# Reshaping a minibinder, side chain by side chain

The target is a TFIIS-type domain-containing protein from an Acidobacteriota bacterium.

Target sequence: MYNFAAMPTEVEQLRDLARAFWAGREIRCPRHPAVKMTGEFVQTTFADHIFLTCPRGKETISIPQRPKQMEFYPQAVEGFVENMNRGDAILCYRCQSPLEVNTQENALTGVASYTFTCVRCLSWGEWAGRPEEAKIGKDAT

Starting minibinder: SEEARRELRELQAVVRELKKYLRNVTITLYNADGELKSYTLEDLEAIDPEGPEVDELYHDILVAKEVAEVILERARRAQ

A model of the two together, with the target as the first chain:
Amino acid sequence: MYNFAAMPTEVEQLRDLARAFWAGREIRCPRHPAVKMTGEFVQTTFADHIFLTCPRGKETISIPQRPKQMEFYPQAVEGFVENMNRGDAILCYRCQSPLEVNTQENALTGVASYTFTCVRCLSWGEWAGRPEEAKIGKDAT
Amino acid sequence: SEEARRELRELQAVVRELKKYLRNVTITLYNADGELKSYTLEDLEAIDPEGPEVDELYHDILVAKEVAEVILERARRAQ
């Protein structure tokens, strides 16, 4: 009998690593903490993967990503913004889990941008306001 | 099926080659049902090609073989 199910803590760790990779954050080798892992995103026939390699330990971790489905459709992201502005729930259309929203604002222009992330399936999308709409929108009552 | 057994044997050949370059490889993938599965090289070698589970693992075998081939190509280039 073969049991290859990933453990729950392993799943959370892989999701954290994928988020760090996509954010461009440094990832340290678990077995060699002084060593930075090298990351590469590779699209394959059956799946897309992030490969993290520890050069010292000659170790490779393959983190699956869902092919092309990791980016939300642009019109879905616009819908997330509309729901957010109305105070409505913002749900991942793949997982039905609530989305994490990170907001950034350009201090010079007042243009807001939002990053929407599903922590369950790691889908993501970004929306950036236009400079002229942002100025008008900021003055709106 | 004979296709699944052939693919597993090919995967196991790639796994043996990988062991010449890397100490530890963990391949994690989504199976056909969308569940996250994790395989070490030892796990992949332990699957019996004549065993009854090969057809149920066929999807995972195809994905794992493709991922292993990418890793092997990268490992050879780094040397």

Every structure and binding outcome here is a computer prediction, with nothing measured in the lab.

## Trial 1: D43→W/V67→M

For D43→W/V67→M, the model expects binding to fall sharply. In the starting binder, D43 on helix 2 rests against target F4, and V67 on helix 3 sits against target H49 and F51. The variant cannot be placed reliably on the target. Either larger side chain might crowd its aromatic neighbors, and the start remains the working design.

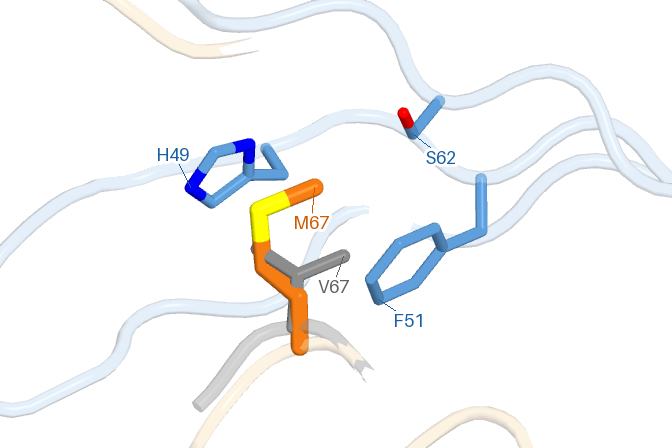
V67→M, with the old side chain in gray, the new one in orange, and target H49, F51 and S62 in blue. Only one of the repeated predictions is pictured each time, with dashes for its possible hydrogen bonds; the text follows the consensus of the predictions, so the two can differ.

## Trial 2: V25→M/S38→N

With V25→M/S38→N, the complex is predicted to form less readily. Binder V25 on strand 1 only grazes target T60, while S38 on strand 2 hydrogen-bonds to target E10 and pairs backbones with target F4. Asparagine may not reproduce serine's short reach to E10, but the variant's placement is uncertain and methionine could also be responsible. Neither replacement is kept.

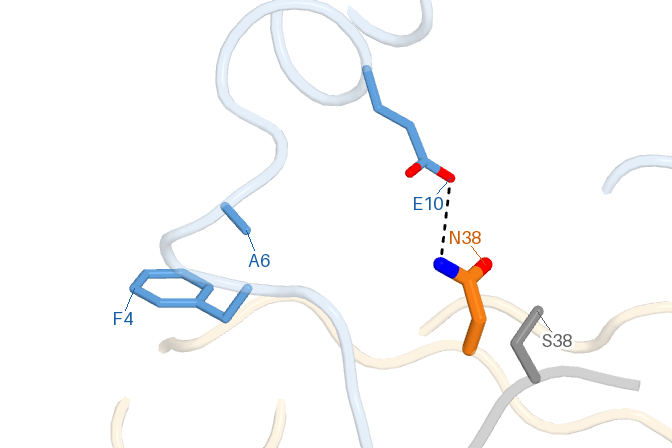
S38→N beside target F4, A6 and E10.

## Trial 3: L36→F/I47→W

After L36→F/I47→W, the binder is expected to bind about as before. On strand 2, L36 pairs backbones with target A6 and touches target A6, V11 and P64, whereas phenylalanine lies against target E10, V11 and L14. The binder's loop residue I47 contacts target Y2 and F4, but tryptophan finds no lasting partner. Gains and losses may cancel, and the working design stands.

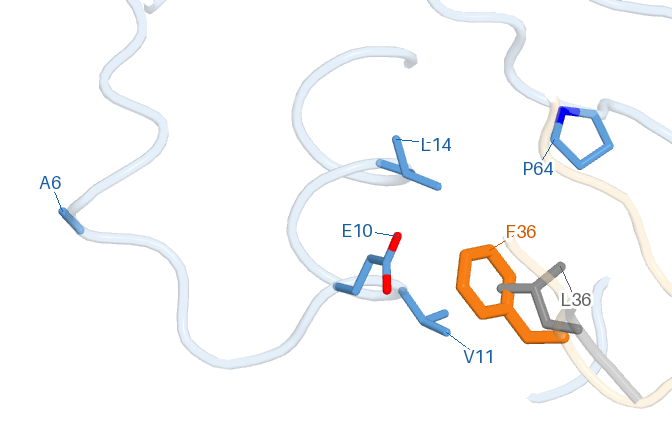
L36→F among target A6, E10, V11, L14 and P64.

## Trial 4: L36→Y

The L36→Y variant is one to drop, with weaker predicted binding. Its position on the target is unresolved, so the explanation is tentative. Leucine occupies a nonpolar patch formed by target A6, V11 and P64, where tyrosine's hydroxyl could be costly to bury. Ring size alone is a less convincing reason, since phenylalanine is tolerated in trial 3.

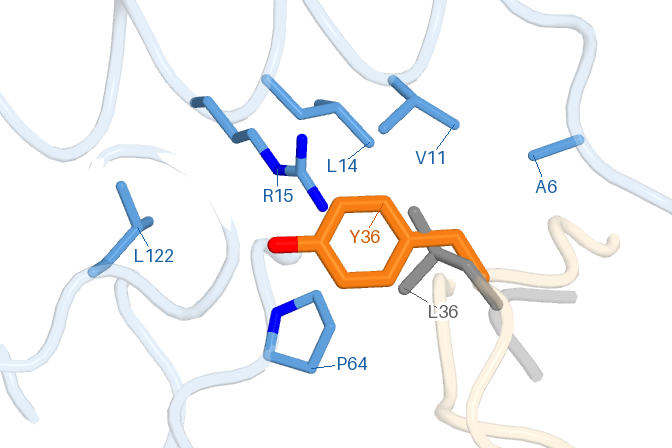
L36→Y laid onto the earlier design's pose, near target A6, V11, L14 and P64.

## Trial 5: L36→F/V67→L

L36→F/V67→L goes down as affinity-reducing in the prediction and is set aside. No dependable arrangement of the complex emerges. Because F36 is tolerated in trial 3, suspicion falls on L67, which may be too bulky for valine's spot against target H49 and F51. That fits trial 1 too, although neither trial changes position 67 alone.

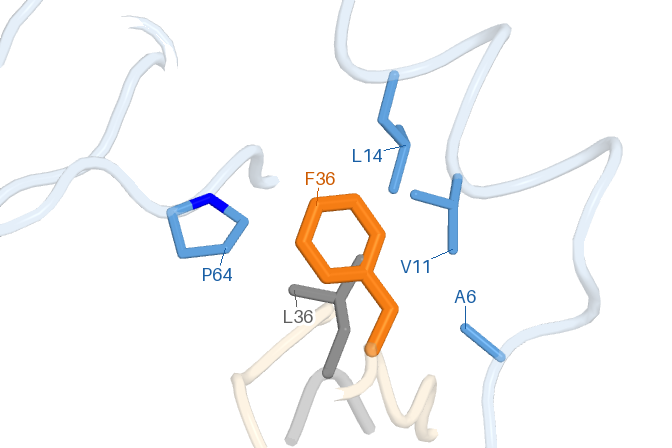
L36→F laid onto the earlier design's pose, with target A6, V11, L14 and P64.

## Trial 6: D48→V/V70→K

For D48→V/V70→K, the model expects binding to rise greatly, and both replacements enter the working design. On helix 3, K70 keeps valine's contact with target F51 and also reaches target T44, while binder R74 settles against target V42 and F51. Lysine's long hydrocarbon stem can cover such a surface while leaving its charge in water.

In the binder's loop, V48 loses the backbone hydrogen bond that D48 makes to target Y2, and neighboring residues give up contacts with target Y2 and F4. The closer fit of helix 3 may outweigh these losses, but neither replacement can be credited alone.

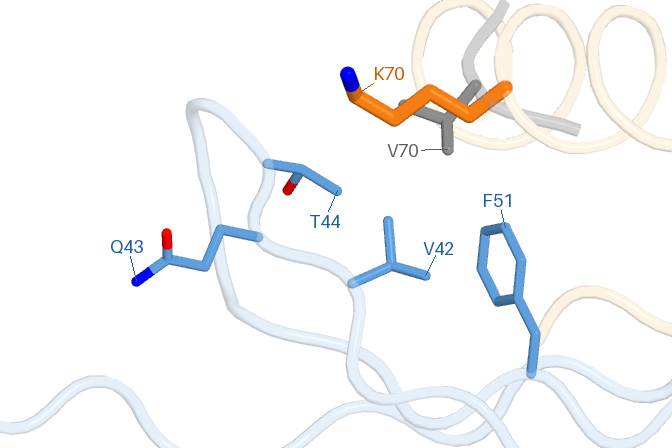
V70→K beside target V42, Q43, T44 and F51.

## Trial 7: S38→I/E66→L

With S38→I/E66→L, the modelled complex forms far less readily, so the pair is discarded. Binder S38 hydrogen-bonds to target E10, and E66 on helix 3 bonds to both the side chain and backbone of target T45. Neither hydrocarbon replacement can make those bonds. This is a plausible cause, though the variant has no trustworthy bound structure to confirm it.

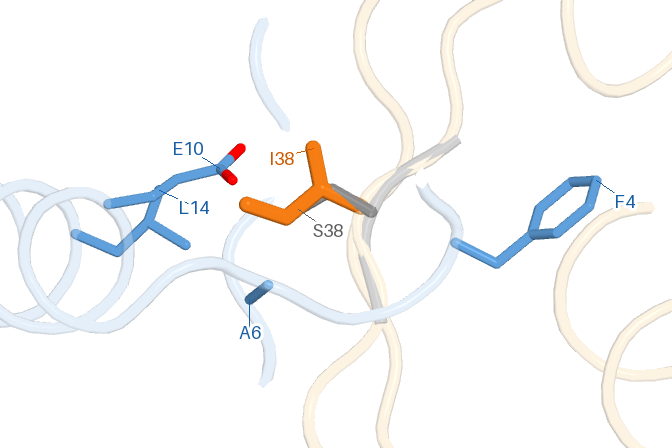
S38→I laid onto the earlier design's pose, near target F4, A6, E10 and L14.

## Trial 8: D33→R

After D33→R, predicted binding stays about where it was. This binder loop position makes no lasting contact with the target as either aspartate or arginine, which probably explains why even a charge reversal matters so little. The working design keeps D33.

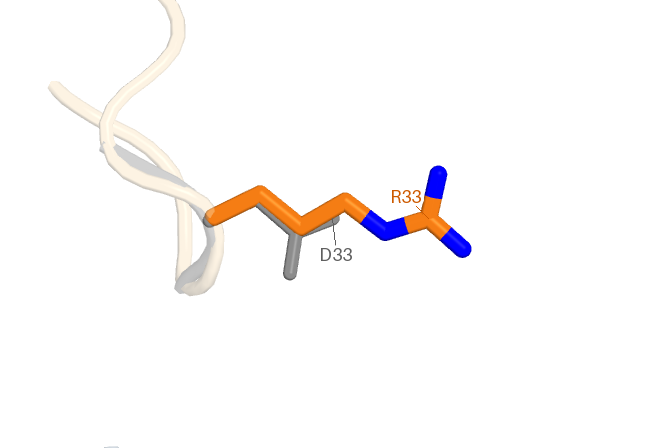
D33→R, with the old binder laid onto the new pose and no target residue close enough to draw.

## Trial 9: D43→E

The D43→E variant brings no real gain or loss in computed binding. Binder D43 has been out of steady contact with target F4 since trial 6. Glutamate carries the same charge one carbon farther out, yet it too finds no partner, and it is not adopted.

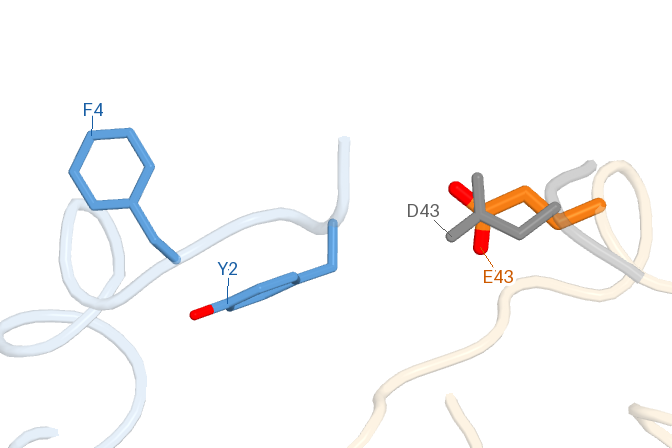
D43→E with target Y2 and F4.

## Trial 10: R74→K

The prediction marks R74→K as affinity-enhancing, and it joins the working design. On helix 3, arginine forms a salt bridge with target E40 and leans on target V42 and F51. Lysine still touches E40 but hydrogen-bonds to target T53, while binder R77 takes over the salt bridge. Farther away, the backbone of binder N31 gains a hydrogen bond to target Q69. The benefit may come from this wider rearrangement more than from lysine itself.

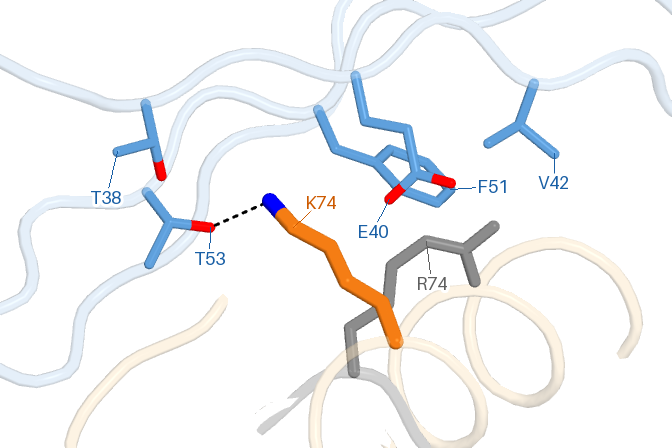
R74→K among target T38, E40, V42, F51 and T53.

## Trial 11: E66→A/K70→R

For E66→A/K70→R, the model expects a steep fall in binding, and neither is carried forward. Binder A66 touches target F46 but gives up glutamate's contact with target T44 and its hydrogen bonds to T45. Binder R70 stays against target V42 and F51 and adds a bond to the backbone of target Q43. Losing the T45 bonds is a likely cause, echoing trial 7, though arginine may contribute.

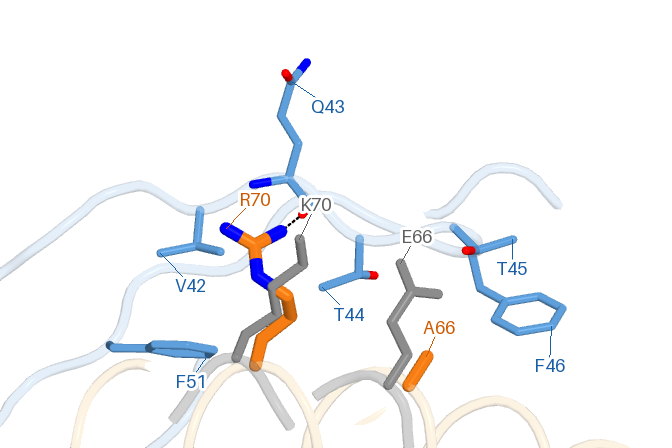
K70→R and E66→A along target V42, Q43, T44, T45, F46 and F51.

## Trial 12: V63→L/E66→R

With V63→L/E66→R, the complex is expected to form much less readily, leaving the working design unchanged. Beforehand, binder V63 rests against target F46 and binder E66 bonds to target T45. Afterward, the model cannot settle on a placement. Arginine's side chain donates hydrogen bonds where glutamate's accepts them, so it probably suits T45 poorly, although the larger leucine could also interfere.

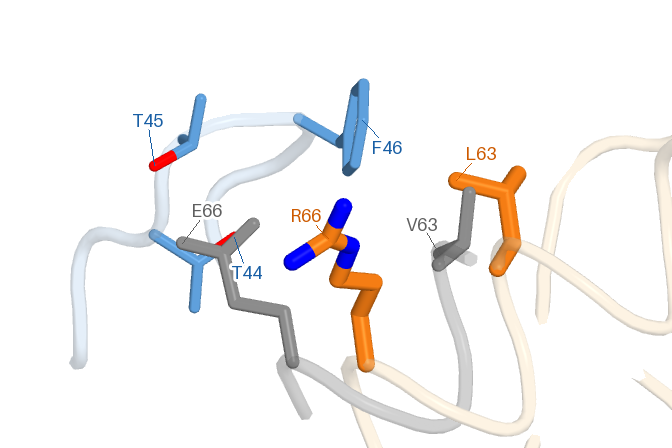
E66→R and V63→L beside target T44, T45 and F46.

## Trial 13: V25→K/I71→W

After V25→K/I71→W, the binder is predicted to hold far more loosely, and the pair is dropped. Binder K25 hydrogen-bonds to the backbone of target T60, which valine only brushes. On helix 3, W71 keeps isoleucine's contacts with target F51 and T60 and extends to S62.

However, the binder shifts, and its R23 and N24 lose their backbone pairing with target K58. One or both larger side chains may pry that end of the strand away, at a cost the new contacts do not repay.

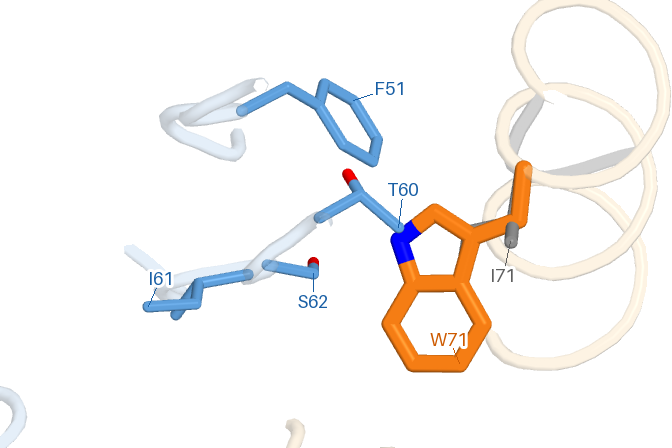
I71→W with target F51, T60, I61 and S62, the old binder laid onto the new pose.

## Trial 14: K37→R/V67→A

The K37→R/V67→A variant is about even in predicted binding and is not kept. On strand 2, R37 lies against target F4 and A5, which lysine only skims. Binder A67 still reaches target H49 and F51, while binder K74 loses touch with target E40 and T53. Position 67 seems to tolerate shrinking better than growing, though R37 could be masking a cost.

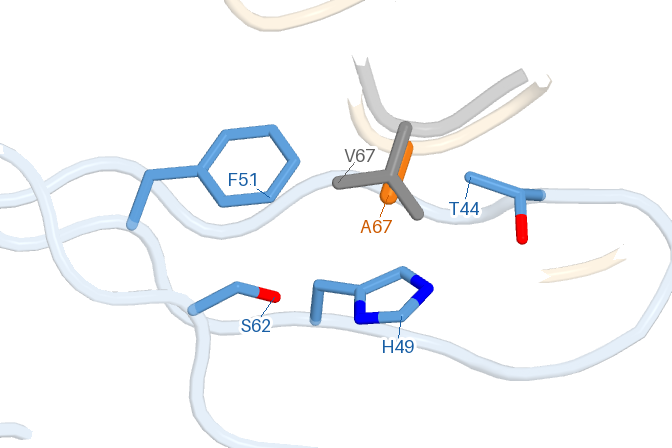
V67→A near target T44, H49, F51 and S62.

## Trial 15: N24→S/T28→I

N24→S/T28→I registers as affinity-enhancing in the model, and both strand 1 replacements pass into the working design. Binder S24 gives up asparagine's hydrogen bond to target E59 but preserves the backbone pairing with target K58 and T60. Binder I28 retains threonine's backbone bond to target S62 and its contact with P64, and adds target L14 and I61.

Isoleucine is branched like threonine and similarly at home in a strand, but it better matches these nonpolar neighbors. That may explain the gain, although S24's share is unknown.

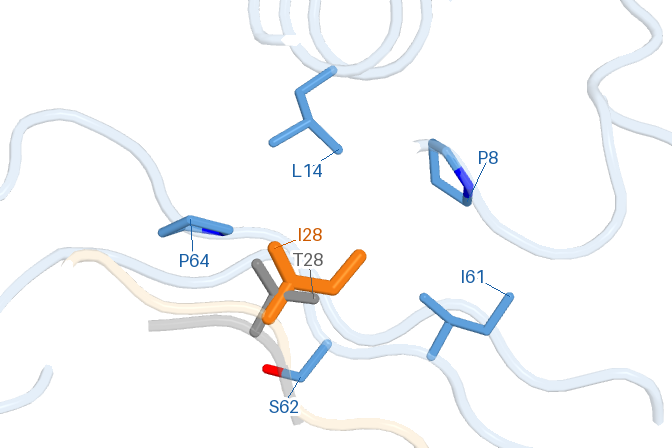
T28→I among target P8, L14, I61, S62 and P64.

## Trial 16: K74→R

For K74→R, the model expects binding to hold, so lysine stays. Binder K74 now touches only target E40. Arginine restores a salt bridge there and contacts with target V42 and F51, but binder R77 loses its own bridge to E40. The trade may be even, suggesting that lysine's advantage in trial 10 depends on the surrounding design.

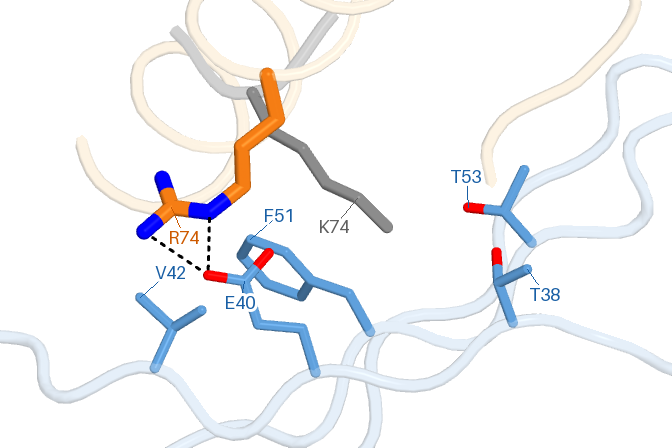
K74→R among target T38, E40, V42, F51 and T53.

## Trial 17: V63→Y

With V63→Y, the complex is predicted to form about as readily, and valine is retained. On helix 3, tyrosine keeps the contact with target F46 and also reaches target H49, forming a hydrogen bond to it. The contacts do not explain why this brings no gain.

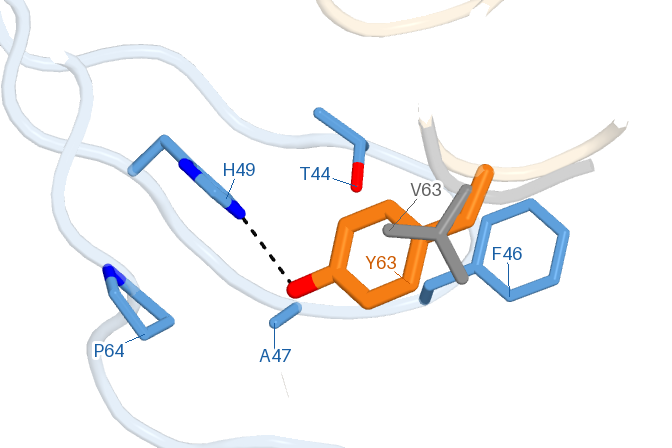
V63→Y near target T44, F46, A47, H49 and P64.

## What this target wants from a binder

The best design is the one from trial 15. It carries N24→S/T28→I/D48→V/V70→K/R74→K and is predicted to bind far better than the start, with a confidently modelled interface.

Final sequence: SEEARRELRELQAVVRELKKYLRSVTIILYNADGELKSYTLEDLEAIVPEGPEVDELYHDILVAKEVAEKILEKARRAQ

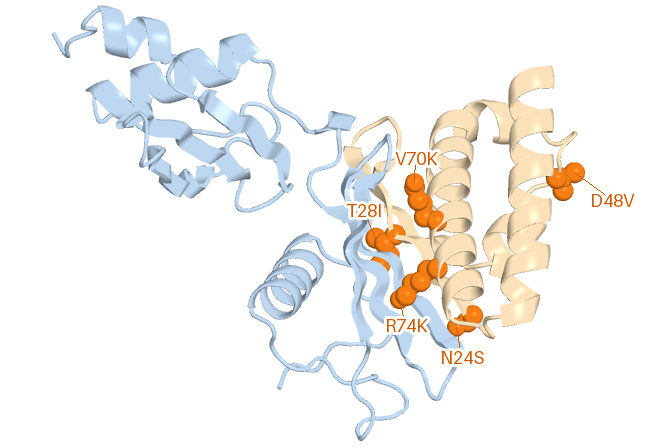
The whole final complex, with the target in pale blue, the binder in pale orange, and side chains that differ from the start as orange spheres.

The predictions favor a binder whose positions 23, 24, 26 and 28 pair backbones with the target strand at K58, T60 and S62. A small serine suffices at 24 alongside a branched, nonpolar residue at 28 that faces target L14, I61 and P64. Binder Y30 covers target P64 and P67, and position 36 does better with leucine than tyrosine.

On helix 3, they favor glutamate at 66 to bond with target T45, compact nonpolar residues at 67 and 71 against target F51, and a long lysine at 70 across target V42, T44 and F51. Position 63 accepts valine or tyrosine beside target F46. Positive side chains at 74 and 77 suit target E40, with lysine at 74 doing at least as well as arginine. Binder positions 33 and 43 offer little in the single replacements tried.

Above all, the predictions argue against giving up binder E66, since every variant lacking it fares far worse. They also discourage extra bulk at binder positions 25, 67 and 71, and replacing S38. Each of these warnings comes from paired replacements, so the blame on any single position remains an inference.